Mutations in an antibody Fv against CTP pyrophosphohydrolase

A lysine on a loop of CTP pyrophosphohydrolase lay between the heavy chain (HC) and light chain (LC) of a designed antibody Fv, touching both.

Target sequence: MTEDTRIRMKFKPKRIFQMRVAGIAFRDGHVLVHRATHEKFWSFPGGRAEMGEQSQETLAREMVEELGVEAKVGRLLWVVENFFHYEGKDWHELGFYYLMELPEIFPFHEENIVHRMQDGKHPLEFRWARATTESLTQLDIPPYFIAGQIENLPASVQHVVWDDRNLDDK

Starting Fv: VH: EVQLVQSGAEVKKPGSSVKVSCKASGYTFTSYFMSWVRQAPGQGLEWMGEINLYDGFTYYAQKFQGRVTITADESTSTAYMELSSLRSEDTAVYYCARESTDTIALDYWGQGTLVTVSS VL: NFMLTQPHSVSESPGKTVTISCTRSSGSILPGTIQWYQQRPGSAPTTVIYRNTNRPSGVPDRFSGSIDSSSNSASLTISGLKTEDEADYYCQSSRNYQNLYVFGGGTKLTVL

This lysine, K40, formed salt bridges with HC E50 and HC E99. Antibody residues are marked HC or LC, target residues are unmarked, and numbering is sequential along each chain. All structures and outcomes here were computed from models of the interface, not measured. Each step modified the best design so far, the running best, and only predicted improvements were carried forward.

1. LC N96D and LC Y101G were made together in CDR-L3. The asparagine had rested against K40, F41 and D140, and the tyrosine had hydrogen-bonded to K40. Their predicted effect on binding, judged against the running best, was a large reduction. No reliable complex emerged. Repulsion from D140 or loss of the bond to K40 could have been responsible, but the mutations were not tested separately.

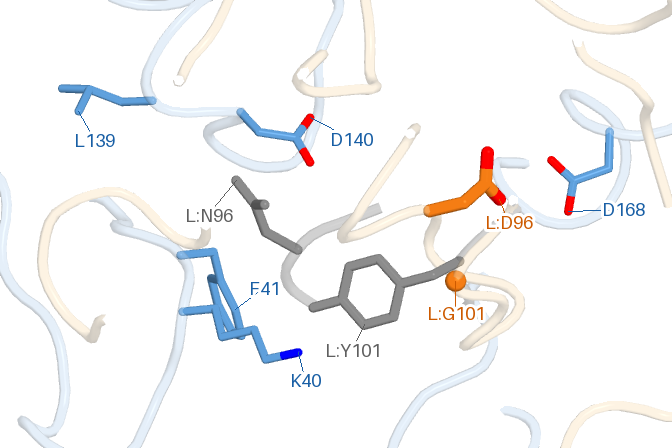
LC N96D and LC Y101G are overlaid on the earlier pose near K40, F41 and D140, with old side chains gray, new ones orange and target residues blue. Each close-up shows one of several predicted models, with close polar atoms joined by dashes; the text follows the consensus of the predictions, so the two can differ.

2. LC R95F and LC N99Y put aromatic rings into CDR-L3. The arginine had touched L167 and formed a salt bridge with D168, while the asparagine had hydrogen-bonded to K40. The pair was evaluated for its effect on binding, and the prediction was strongly unfavorable. The Fv could not be placed with confidence. Either ring may have fitted poorly among these charged residues.

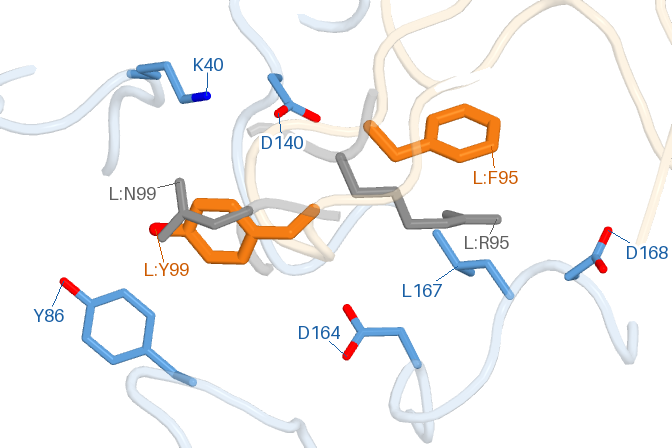
LC R95F and LC N99Y are shown with K40, L167 and D168.

3. HC Y54E replaced a CDR-H2 tyrosine that lay against H38 and hydrogen-bonded to the K121 backbone. Predicted engagement of the target waned. The glutamate bonded to H122 instead, and LC N96 lost its packing against D140. The new bond probably could not replace an aromatic ring resting on H38.

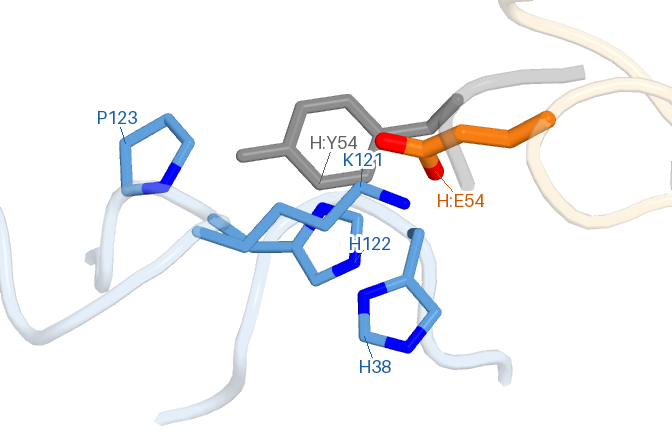
HC Y54E is shown with H38, K121 and H122.

4. LC Y97H altered a CDR-L3 tyrosine that nestled among F41, F84, Y86 and P142 and hydrogen-bonded to D164. The mutation had essentially no effect on predicted binding. Histidine kept the F41 contact and bonded through its backbone to D140, while LC G32 lost such a bond. A smaller ring apparently sufficed.

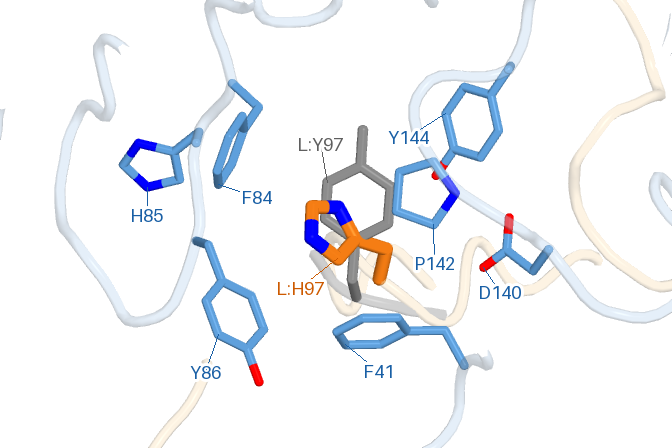
LC Y97H appears among F41, F84, Y86, D140 and P142.

5. LC R51E reversed the charge of a CDR-L2 residue that only grazed Q138 and L139. Due to this mutation, the modelled interaction was severely undermined, leaving no dependable pose. Such light contacts did not explain the loss, although an added acid may have been unwelcome near D140.

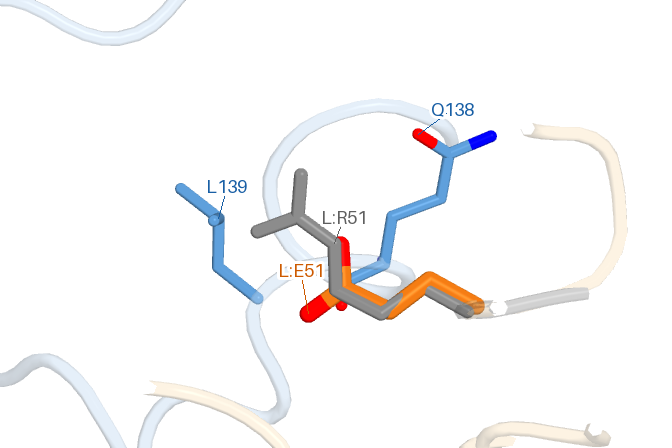
LC R51E is overlaid on the earlier pose beside Q138 and L139.

6. LC T53H replaced a CDR-L2 threonine hydrogen-bonded to Q138. The mutation left this binder's predicted affinity about unchanged. Histidine preserved the bond, which probably explained the tolerance. Elsewhere, LC R95 traded L167 and D168 for Y144 and D140, and LC L30 left T137.

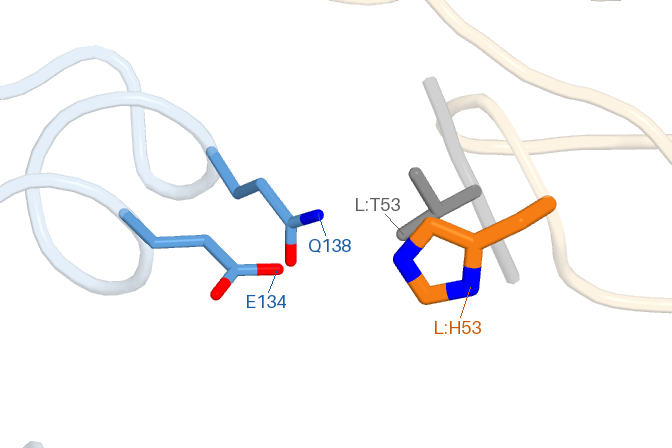
LC T53H is shown with E134 and Q138.

7. LC N99D turned the CDR-L3 amide that hydrogen-bonded to K40 into an acid. Its computed effect on binding, judged against the running best, was a large reduction. No trustworthy pose was obtained. Because K40 already had glutamate partners, another carboxylate may have brought more repulsion and desolvation cost than attraction.

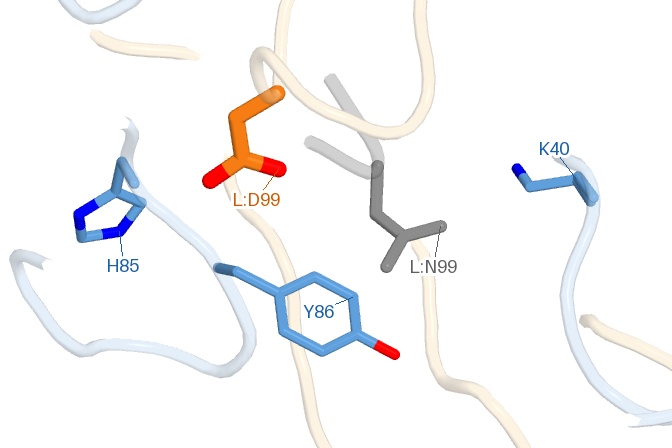
LC N99D is shown with K40, H85 and Y86.

8. LC N96S shortened the CDR-L3 residue that touched K40, F41 and D140. Evaluated for its effect on binding, it was predicted to be favorable, and the variant became the running best. Serine retained the K40 contact and the bond from its own backbone to D140, although LC G32 lost its bond to D140. A small, neutral side chain may have fitted this crowded spot more easily.

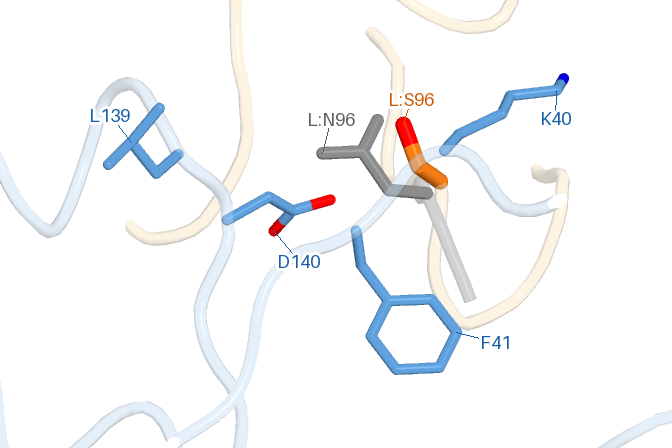
LC N96S appears among K40, F41, L139 and D140.

9. LC R95G, made on the new running best, removed the side chain that lay along L167 and paired with D168. Predicted engagement of the target waned sharply, and the Fv found no convincing position. Glycine gave up the arginine's reach and charge, and may also have loosened CDR-L3.

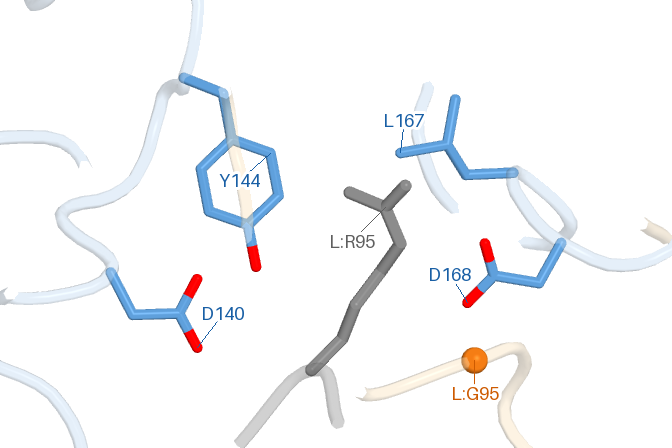
LC R95G is overlaid on the earlier pose near L167 and D168.

10. LC R95W exchanged the same partner of L167 and D168 for a bulky aromatic residue. It greatly weakened predicted binding. Tryptophan touched L167 and hydrogen-bonded to Y144, but D168 lost its salt bridges to both this position and LC R24, and LC L30 left T137. Together with steps 2 and 9, this suggested that the acidic surroundings favored a flexible, positive side chain.

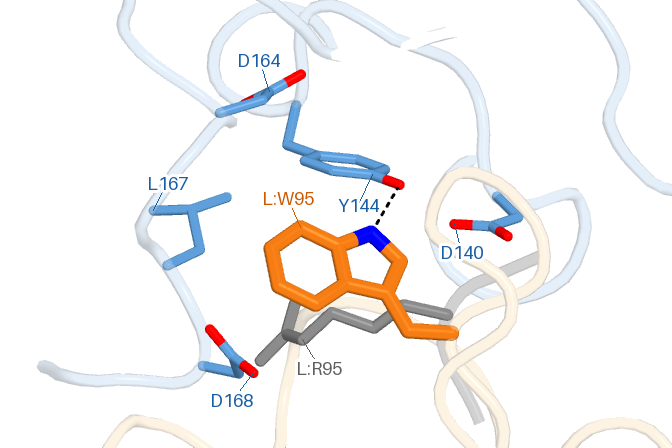
LC R95W is shown with Y144, L167 and D168.

11. HC E50D shortened a CDR-H2 glutamate paired with K40, while LC G27D added an acid at a CDR-L1 position with no lasting target contact. Due to these mutations, the predicted interaction was badly undermined. The pose became uncertain. Aspartate may have fallen short of K40, though replacing the glycine could also have distorted CDR-L1.

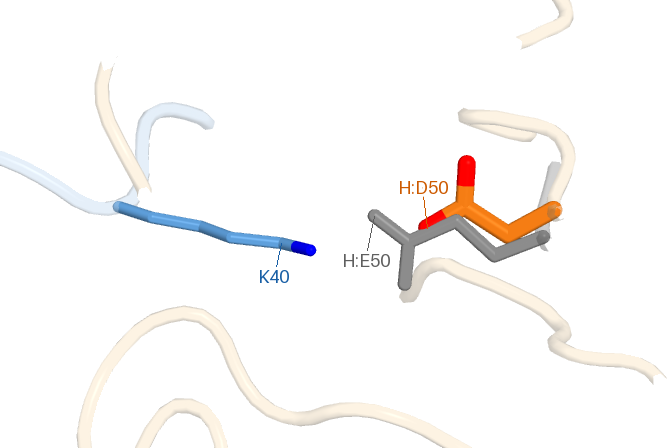
HC E50D is shown beside K40.

12. HC D102E lengthened a CDR-H3 acid that, in the running best, only brushed R35. For this binder, expected affinity stayed about the same, and the mutation was not kept. Glutamate made no persistent target contact, so there was probably little to gain or lose.

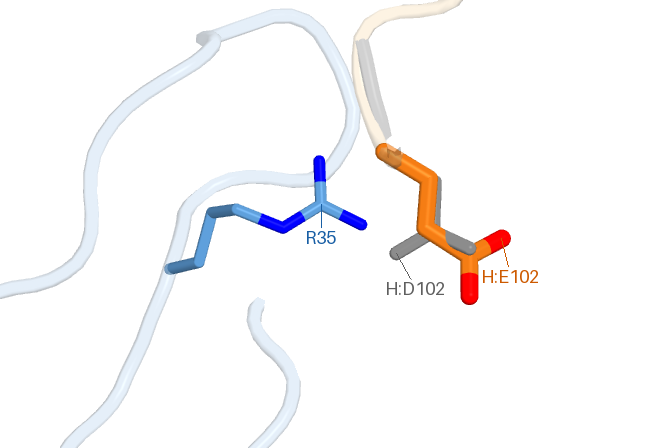
HC D102E is shown beside R35.

13. LC L100Y replaced a CDR-L3 leucine lying against D168. Its predicted effect on binding, judged against the running best, was an improvement, and it was carried forward with LC N96S. Tyrosine lay against D169 and hydrogen-bonded to its backbone, suggesting that a ring with a polar tip suited this acidic loop. LC L30, LC G32 and LC R51 gained contacts with Y144, D140 and L139, respectively. D168 lost its salt bridges to LC R24 and LC R95, so those pairings alone were unlikely to explain step 10.

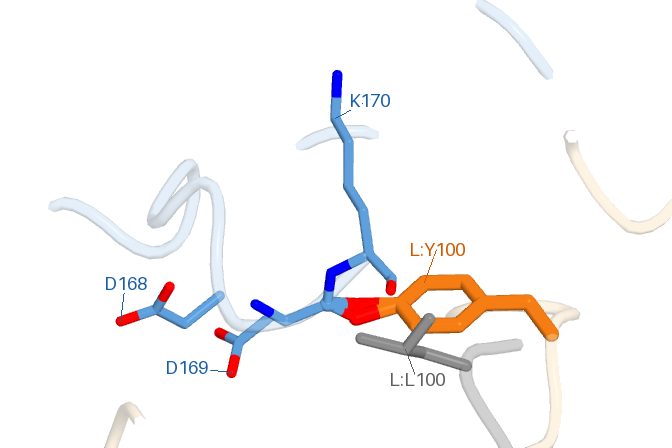
LC L100Y is shown with D168, D169 and K170.

14. HC D102Y put a ring where aspartate had only skimmed R35 and W42. It was evaluated for its effect on binding, and the computed call was neutral. Tyrosine settled against both residues and LC R24 regained D168, but LC R51 left L139 and LC S96 lost a bond to the D140 backbone. Gains and losses may have cancelled.

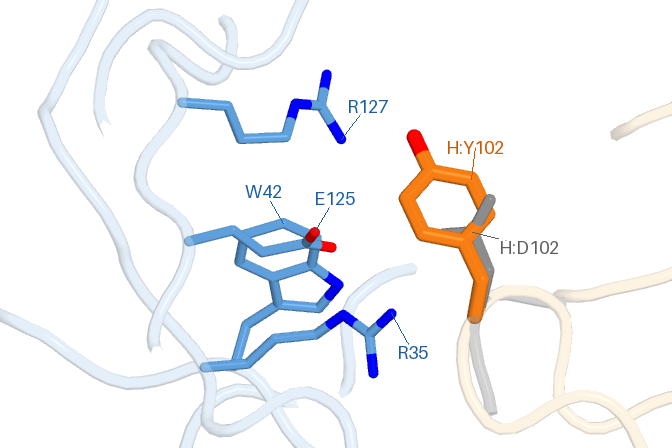
HC D102Y appears with R35, W42, E125 and R127.

15. HC D102E was combined with LC P31Y. The aspartate had lightly touched R35 and W42, and the CDR-L1 proline had rested on Y144. Predicted engagement of the target intensified, and both mutations were kept. Tyrosine spanned Y144, W162 and L167, whereas glutamate sat near the like charge of E125. Among other shifts, LC R24 and LC S26 bonded to D168, while LC L30 left Y144. The tyrosine's broader packing probably supplied the gain, since HC D102E alone had been neutral on an earlier design.

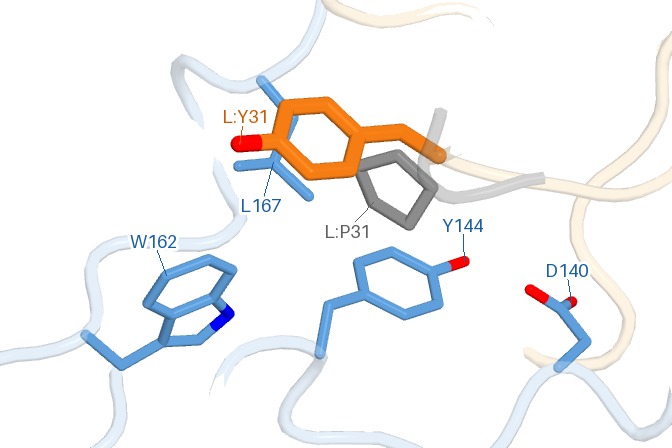
LC P31Y is shown with Y144, W162 and L167.

The best design overall carried HC D102E, LC P31Y, LC N96S and LC L100Y, and its predicted binding ranked far above that of the starting Fv.

Final Fv: VH: EVQLVQSGAEVKKPGSSVKVSCKASGYTFTSYFMSWVRQAPGQGLEWMGEINLYDGFTYYAQKFQGRVTITADESTSTAYMELSSLRSEDTAVYYCARESTETIALDYWGQGTLVTVSS VL: NFMLTQPHSVSESPGKTVTISCTRSSGSILYGTIQWYQQRPGSAPTTVIYRNTNRPSGVPDRFSGSIDSSSNSASLTISGLKTEDEADYYCQSSRSYQNYYVFGGGTKLTVL

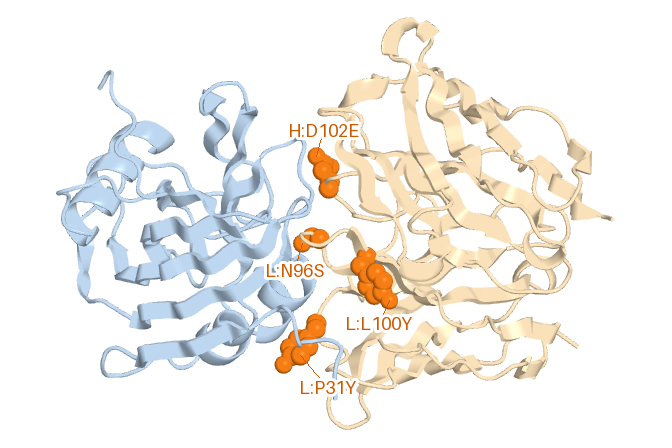
The whole final complex is shown with the target pale blue, the Fv pale orange and the side chains that differ from the start as orange spheres.

Against this target, the predictions favored enclosing K40, with HC E50 and HC E99 pairing with its charge, LC Y101 supplying a hydrogen bond, and HC F33 and HC I104 packing against it. Nearby, they favored a small, neutral residue at LC 96, asparagine at LC 99, and arginines at LC 51 and LC 95. Tyrosine suited HC 54 against H38, LC 31 against Y144, W162 and L167, and LC 100, where it reached D169 when introduced. LC 53, LC 97 and HC 102 tolerated the replacements tried. The changes to avoid were replacing LC R95 and adding acids at HC 54, LC 51 or LC 99. Shortening HC E50, removing the ring of LC Y101 and placing aspartate at LC 27 or LC 96 were also suspect, but only on the evidence of paired mutations.